Mutating a minibinder against a HAD hydrolase-like protein

Target, a HAD hydrolase-like protein from a Chloroflexota bacterium: MLCGMQLSAVFFTLDSIVVDDSAKPGASALLDALDARGVVSAVLTNNPSEPTRTLLETLELIPHALVGTDSERKPMPAPDLLFRACEVLDVPPWEVLLVDCSDAGRQTAASAGCLFAGMNTSGAFTIGGLEDVVGIVDGAGPSR

Starting binder, 93 residues: QNLENVEVSLHGLDADVELKVIEEDEDGNVTLEVTVKFKETGQEIVVIIDLEPGEEPVELTMYAFPEGDKVTVVVWAKTKKGSKKAKAEIEKQ

In silico complex, binder last:
């Protein structure tokens, strides 16, 4: 259980919210729900940020930050993209939940010291879909 | 300030870290000095964290990333009352 834990942010790998250039079910509603709760969001991608930004804009999925492998950033499973998102959003890594559907996302979260929600893979939380994320956020304690 | 119980976590960063209280004023405000010495280059940076009266650090989490000509070191201090952030930059060598 999440006793004593606080989440300030939910980060998504691109594949956790987009499939075949379309938003996964519940993606937009989840971003709205996070915003209503004062929980910031980021999308992390192992690709350059510009094509991903264009895709997200087309899908009307507006995270608070988007971080790609631009410049010198190492790709996941290295923690570098996650740390950059933490810097941009001014949140500590231990208050972040990373959502992904792969073992690489789990490794990224472990390397960064953040929580992991796995879609179809093991993690601190195993979820069936994006609709399960809000319950994890609501189960975490309020900010101290 | 009891610094012996502060956990220090380094992420993607190969460095020695020293913590030192360098000032405590009459009101109980504490200035914490965090010295980070990179093992590969020998470069050293100092990050200052200001703590309010009764605010005790529990854990420090540190990471560094390149940004142009510089490396940015970020320190997050988890305290009993919340969190504090500080950062510093050094030139890439």
């Amino acid at each position: 259980m999440l006793c004593g834990m606080q989440l300030s942010a939910v980060f998504f790998t691109l594949d956790s919210i987009v499939v075949d250039d379309s938003a996964k079910p519940g993606a937009s509603a989840l971003l709205d729900a996070l915003d209503a709760r004062g929980v910031v969001s980021a999308v992390l991608t192992n690709n350059p940020s510009e094509p991903t930004r264009t895709l997200l804009e087309t899908l009307e999925l507006i995270p608070h930050a988007l971080v790609g492998t631009d410049s010198e950033r190492k790709p996941m499973p290295a923690p570098d993209l996650l740390f950059r998102a933490c810097e941009v959003l001014d949140v500590p890594p231990w208050e972040v939940l990373l959502v992904d559907c792969s073992d690489a996302g789990r490794q990224t979260a472990a390397s960064a010291g953040c929580l992991f929600a796995g879609m179809n893979t093991s993690g601190a939380f195993t979820i069936g879909g994006l609709e399960d994320v809000v319950g994890i956020v609501d189960g975490a304690g309020p900010s101290r | 300030q009891n610094l012996e119980n502060v956990e220090v976590s380094l992420h993607g960063l190969d460095a020695d870290v020293e913590l030192k209280v360098i000032e405590e004023d009459e009101d109980g405000n504490v200035t914490l000095e965090v010295t980070v010495k990179f093992k590969e280059t020998g470069q050293e940076i100092v990050v200052i964290i200001d703590l309010e009266p009764g605010e005790e650090p529990v854990e420090l989490t540190m990471y560094a990333f390149p940004e142009g000509d510089k490396v940015t070191v970020v320190v997050w201090a988890k305290t009993k009352k919340g969190s504090k952030k500080a950062k510093a930059e050094i030139e890439k060598q």

The target site combines helical residues, including Phe83, Arg84 and Glu87, with a loop running from Asp90 to Glu95. The binder meets it with a β-sheet. Its Trp76 lies along the loop, flanked by Thr61 and Lys78 on target Trp94. Binder His11 and Tyr63 contact target Phe83, and binder Phe65 rests against target Arg84 and Glu87. Salt bridges join binder Glu67 to target Arg84, binder Lys85 to target Glu87 and Asp90, and binder Lys87 to target Glu87.

All structures and binding changes here are a computational model's estimates, not measurements. Each step mutates the baseline, the best binder so far, and is compared with it.

The first step combines Glu26Lys and Glu59Gln, and predicted binding is stronger. Loop position 26 has no steady target contact before or after, while Gln59, on strand 5, now grazes target Trp94. Binder Ser83 also gains contact with target Pro92 and hydrogen bonds to Trp94 and Glu95. Losing negative charge may suit this acidic site, but neither mutation can be credited alone. Both enter the baseline.

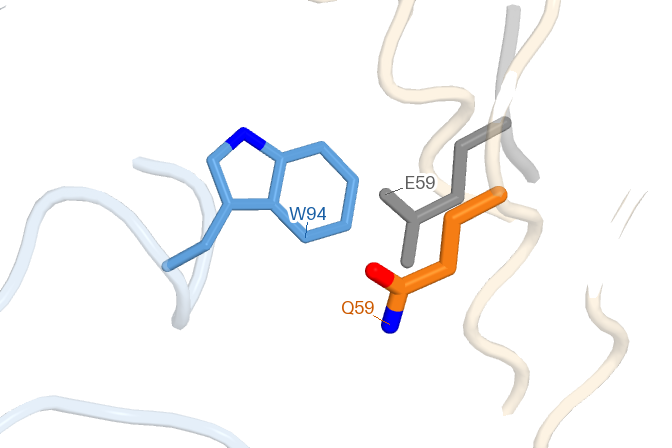
Glu59Gln beside target Trp94, with the old side chain gray, the new one orange and target residues blue. Only one of the repeated predictions is pictured each time, with dashes for its possible hydrogen bonds; only those that persist from model to model count as bonds in the text.

With Lys92Arg, computed binding goes down sharply. The model can no longer place the binder with confidence. This loop lysine has no steady target contact and arginine keeps its charge, so the contacts offer no explanation.

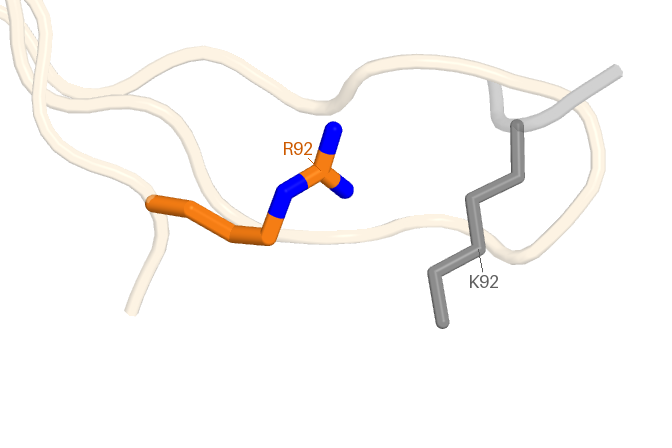
Lys92Arg laid onto the baseline pose, with no target residue close enough to draw.

Tyr63Trp and Trp76Phe together are far inferior by the score, leaving no reliable pose. The first enlarges the strand 5 ring that meets target Phe83. The second shrinks the strand 6 ring that covers the target loop from Asp90 to Trp94. Either could spoil the fit, even though both positions stay aromatic.

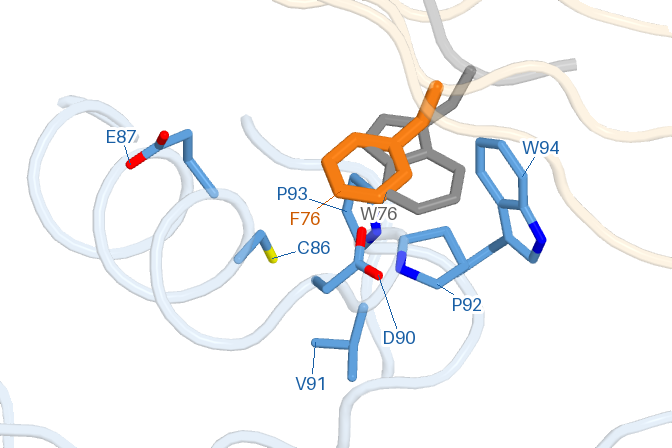
Trp76Phe among target Cys86, Glu87 and Asp90 through Trp94.

Next comes Glu52Lys, which is predicted to destabilize the complex greatly. The pose becomes uncertain, although this loop glutamate has no steady contact to lose. The cause is unclear, but adding positive charge is evidently no general recipe for this site.

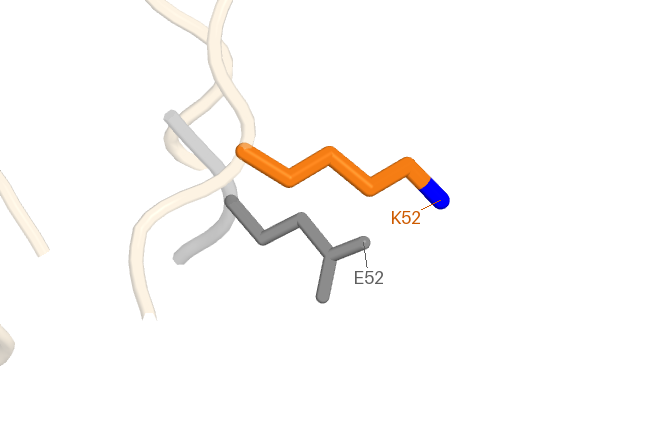
Glu52Lys laid onto the baseline pose, with no target residue within drawing range.

Pairing Ala77Ser with Lys78Ala on strand 6 makes predicted binding weaker. Ala77 brushes target Trp94 and Lys78 lies against it, whereas neither replacement keeps a steady contact. Binder Ser83 also loses its hydrogen bonds to target Trp94 and Glu95. Removing lysine's long chain plausibly uncovers the indole ring, though the serine may contribute.

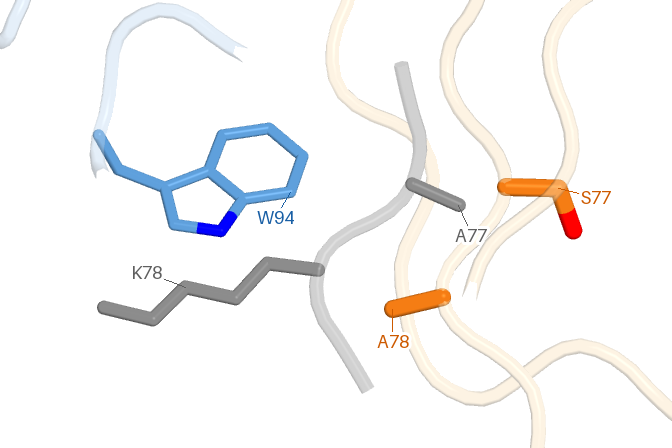
Ala77Ser and Lys78Ala next to target Trp94.

For Trp76Tyr with Lys85Arg, computed binding falls steeply. No dependable pose remains. Tyrosine offers the target loop less ring surface, and arginine changes the reach and shape of the strand 7 charge that pairs with target Glu87 and Asp90. The two effects cannot be separated.

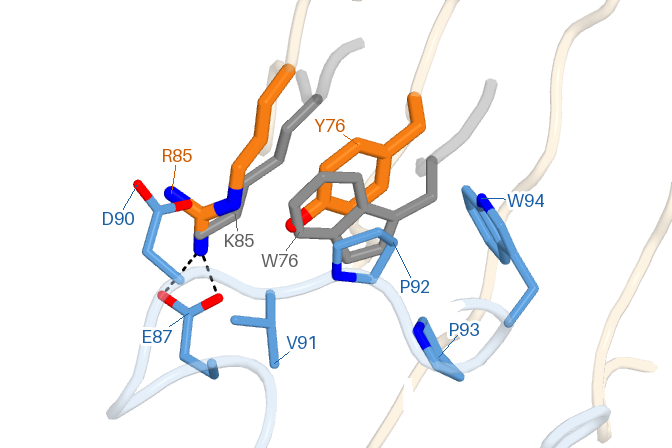
Trp76Tyr and Lys85Arg with target Glu87 and Asp90 through Trp94.

Lys78Gln is inferior by the score. Glutamine still lies against target Trp94, and binder His11, Thr61 and Tyr63 gain contacts. However, binder Trp76 leaves target Pro93, while binder Ser83 loses target Pro92 and its hydrogen bond to Trp94. Lysine's length or charge may help seat this edge of the sheet.

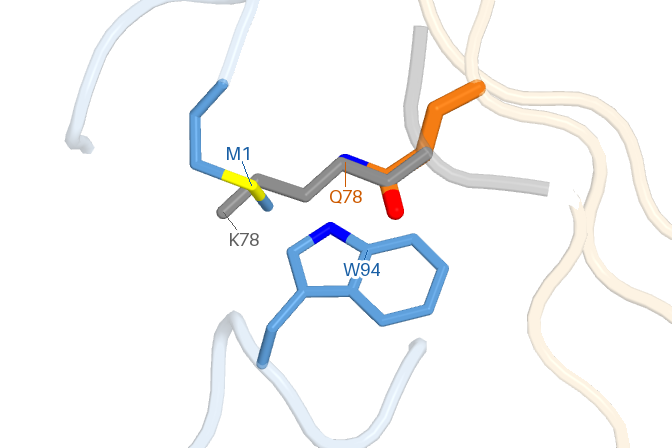
Lys78Gln near target Trp94 and Met1.

Ala77Asp makes predicted binding much weaker. Like alanine, aspartate only skims target Trp94, but the binder shifts. Its Glu67 gains a salt bridge to target Arg73, and its Thr61 and Tyr63 reach target Trp94 and Pro93. Meanwhile its Phe65 leaves target Glu87, and its Ser83 loses Pro92 and the hydrogen bond to Trp94. Aspartate is poorly suited to β-strands and may distort this one.

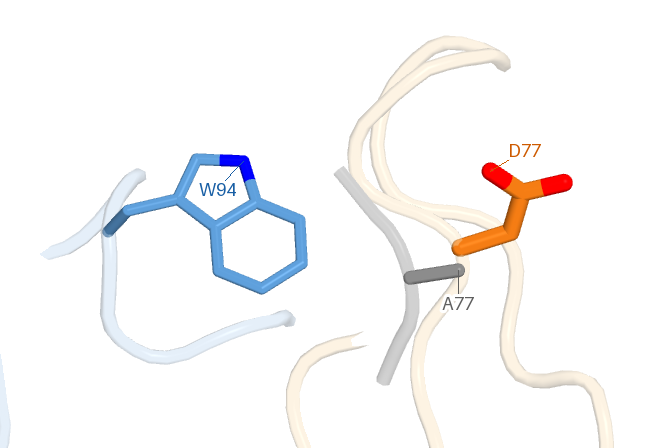
Ala77Asp beside target Trp94.

Combining Tyr63Arg and Lys85Phe is predicted to destabilize the complex severely. The model finds no convincing placement. A charge replaces the ring on target Phe83, and a ring replaces the charge paired with target Glu87 and Asp90. Both are plausible mismatches, and either might be responsible.

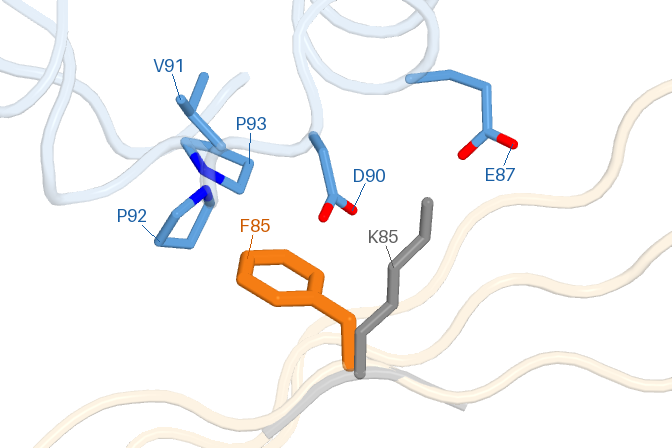
Lys85Phe laid onto the baseline pose, near target Glu87 and Asp90 through Pro93.

On strand 5, Phe65Asp sends computed binding far down. Phenylalanine rests against target Glu87 in the baseline, while the mutant has no settled pose. Aspartate removes a broad nonpolar surface and could also repel the glutamate.

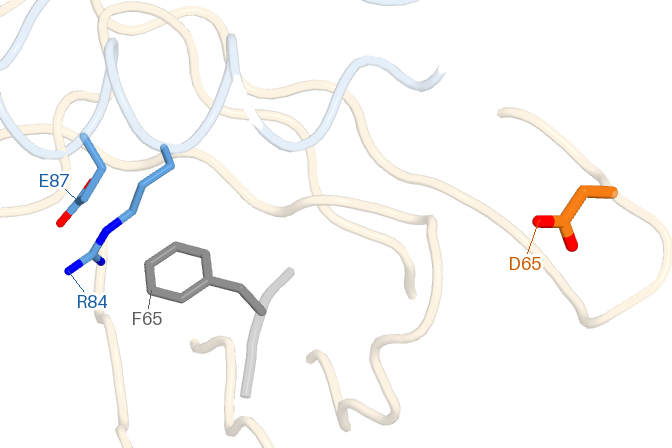
Phe65Asp laid onto the baseline pose beside target Arg84 and Glu87.

Ser83Lys, on strand 7, proves far inferior by the score. Serine fits against target Pro92 and Trp94 and hydrogen bonds to Trp94 and Glu95. Lysine trades all this for a salt bridge to Glu95, and the pose moves. The space probably suits a small polar group better than a long charged one.

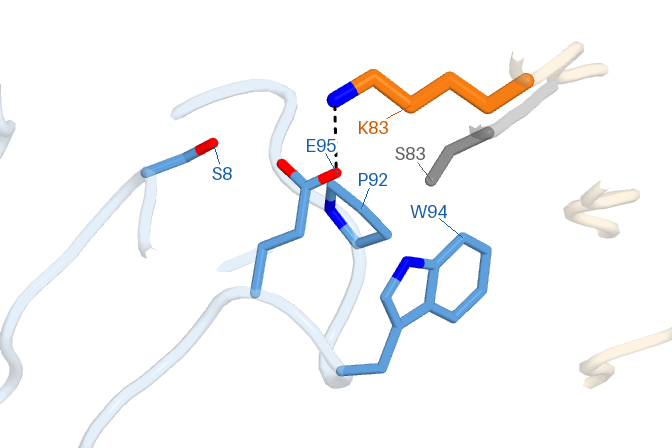
Ser83Lys with target Ser8, Pro92, Trp94 and Glu95.

Predicted binding is much weaker with Phe65Ser. The model again cannot settle on a pose. Since neutral serine fares badly as aspartate does, repulsion from target Glu87 cannot be the whole explanation. Loss of the ring, which may support the sheet as well as the interface, fits both results.

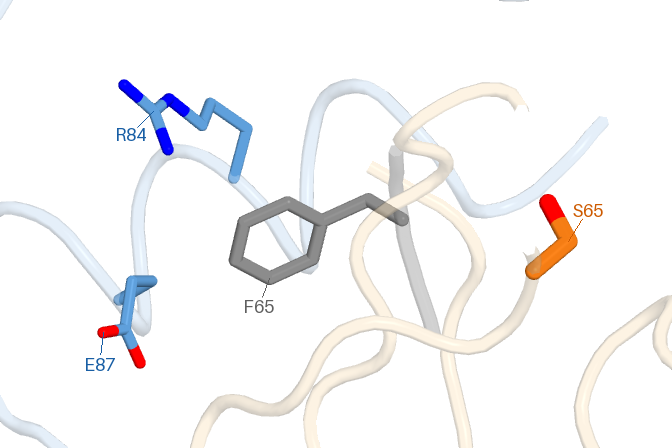
Phe65Ser laid onto the baseline pose beside target Arg84 and Glu87.

Lys78Leu is predicted to destabilize the complex. Leucine keeps the contact with target Trp94, so simply touching the ring is not enough. Alanine, glutamine and leucine are all shorter than lysine and uncharged, which suggests that reach or positive charge matters beside this aromatic residue.

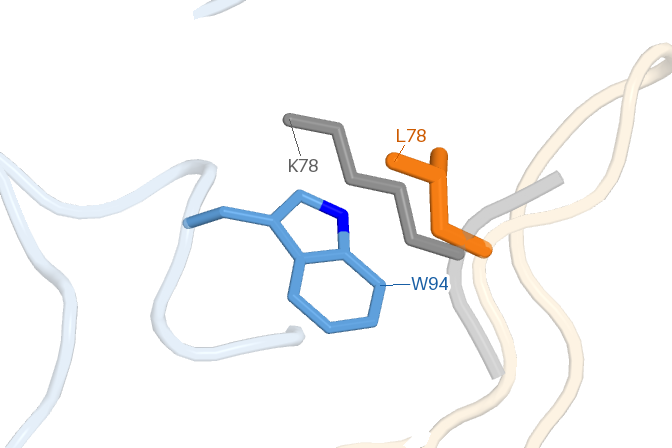
Lys78Leu against target Trp94.

With Lys85Asn, computed binding goes down. The salt bridges to target Glu87 and Asp90 give way to a glancing contact with Asp90, probably because asparagine is short and neutral. Binder Thr61 and Tyr63 gain target Trp94 and Pro93, but binder Ser83 loses target Pro92.

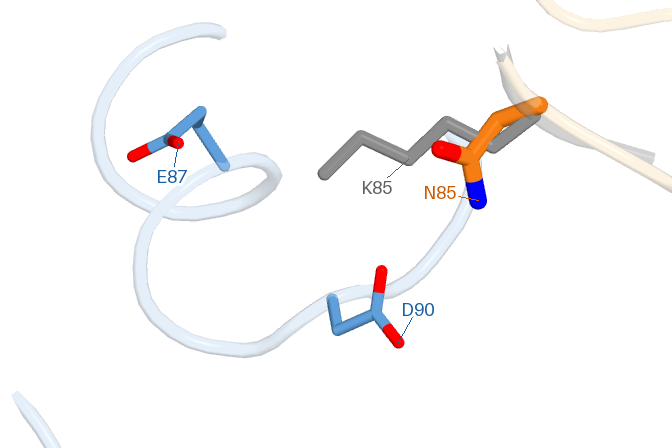
Lys85Asn facing target Glu87 and Asp90.

Trp76Tyr joined with Lys87Glu is far inferior by the score. No trustworthy pose emerges. Besides shrinking the ring on the target loop, this step puts an acid where a strand 7 lysine pairs with target Glu87. Every variant lacking Trp76 has fared badly, but each carries a second mutation, so the case for tryptophan is suggestive only.

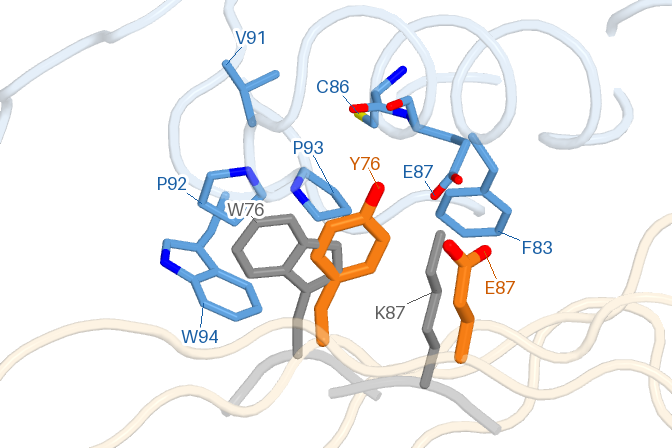
Trp76Tyr and Lys87Glu among target Phe83, Cys86, Glu87 and Val91 through Trp94.

Pro57Val is predicted to stabilize the complex. Neither residue makes steady target contact from this loop, but nearby binder Gln59 now lies firmly against target Trp94. Releasing proline's backbone constraint may let the start of strand 5 settle closer. Val57 joins the baseline.

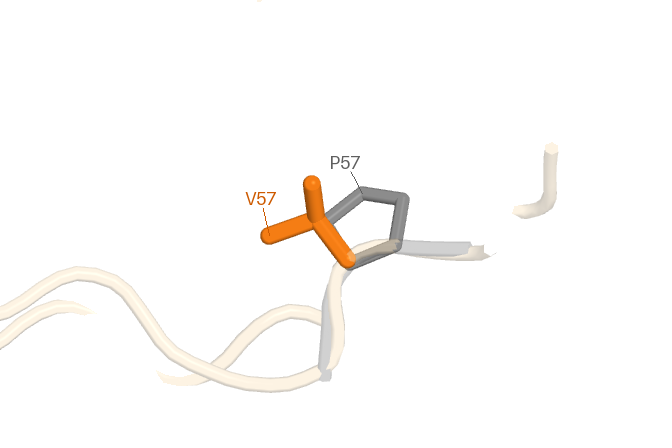
Pro57Val, with no target residue close enough to draw.

Ile90Val, on strand 7, makes predicted binding much stronger. The position has no steady target contact with either side chain, yet the interface rearranges. Binder His11 gains target Pro79, and binder Tyr63 gains target Asp80 and Arg84. Binder Trp76 gives up its packing against target Asp90 and Val91, and binder Ser83 leaves Pro92. Removing one methyl group may adjust the binder's own packing and seat it better on the helix, though the contacts do not show how. Val90 is carried forward.

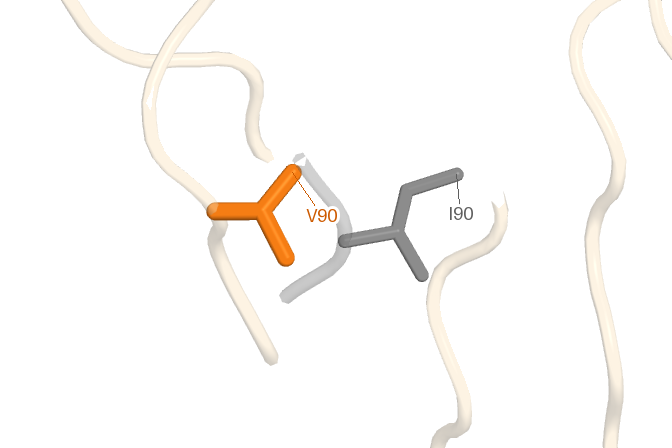
Ile90Val, with no target residue within drawing range.

Tyr63Trp on its own sends computed binding down sharply. Tyrosine spans target Asp80, Phe83 and Arg84, whereas tryptophan meets Phe83 and Pro93. Binder Trp76 and Ser83 recover their earlier loop contacts, while binder His11, Val74 and Trp76 lose target Pro79, Glu87 and Phe83, respectively. The larger ring appears to undo the closer fit to the helix.

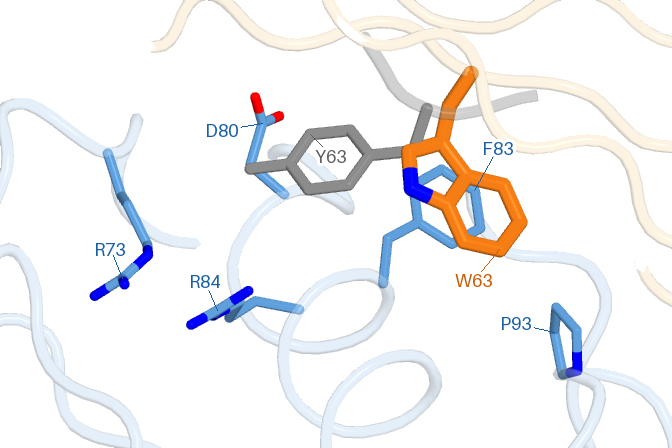
Tyr63Trp among target Arg73, Asp80, Phe83, Arg84 and Pro93.

His11Pro, on strand 1, is inferior by the score. Proline keeps target Pro79 and Phe83 and adds Ser111. Binder Tyr63 gains a hydrogen bond to target Asp80, and binder Phe65 meets target Phe83 and Arg84. Against this, Tyr63 loses target Arg84, binder Val74 loses target Glu87, and binder Trp76 loses its hydrogen bond to the backbone of target Val91. Proline lacks a backbone NH and may disturb the strand.

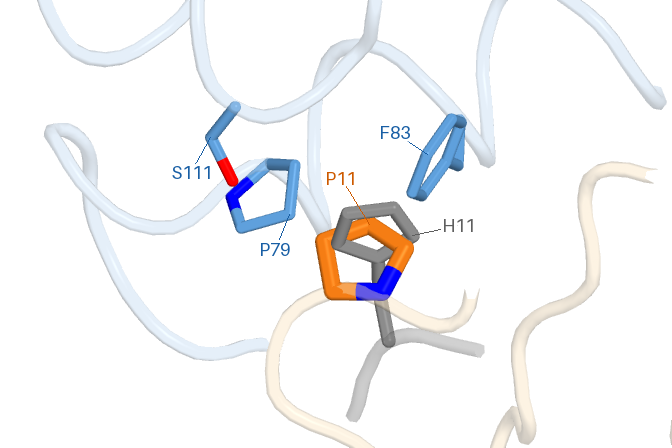
His11Pro with the old binder laid onto the new pose, near target Pro79, Phe83 and Ser111.

The best design carries Glu26Lys, Pro57Val, Glu59Gln and Ile90Val. Its predicted binding is much stronger than that of the starting binder, and its interface is modelled with confidence.

Final binder: QNLENVEVSLHGLDADVELKVIEEDKDGNVTLEVTVKFKETGQEIVVIIDLEPGEEVVQLTMYAFPEGDKVTVVVWAKTKKGSKKAKAEVEKQ

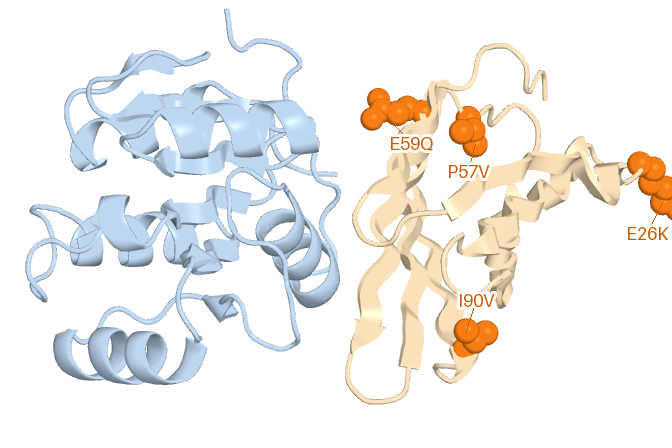
The final complex, with the target pale blue, the binder pale orange and the side chains that differ from the start as orange spheres.

For this target, the predictions favor an aromatic center. Binder Trp76 spans target Phe83, Cys86, Glu87 and Pro92 through Trp94, and hydrogen bonds to the Val91 backbone. Binder Tyr63 covers target Asp80, Phe83 and Arg84, with binder His11 and Thr61 also on Phe83. Around target Trp94, they favor a long, positive Lys78, a small, polar Ser83 and possibly the neutral Gln59. Complementary charges complete the site, with binder Lys85 and Lys87 facing target Asp90 and Glu87, and binder Glu67 facing target Arg84. Away from the interface, valine is preferred at binder positions 57 and 90.

The predictions disfavor enlarging binder Tyr63 or Ser83, shortening Lys78 or Lys85, placing aspartate at 77 or proline at 11, and probably shrinking Trp76. Small polar replacements for Phe65 are also best avoided, although its target contacts fade in the final design. Even surface-style swaps in binder loops call for caution, as Glu52Lys and Lys92Arg show.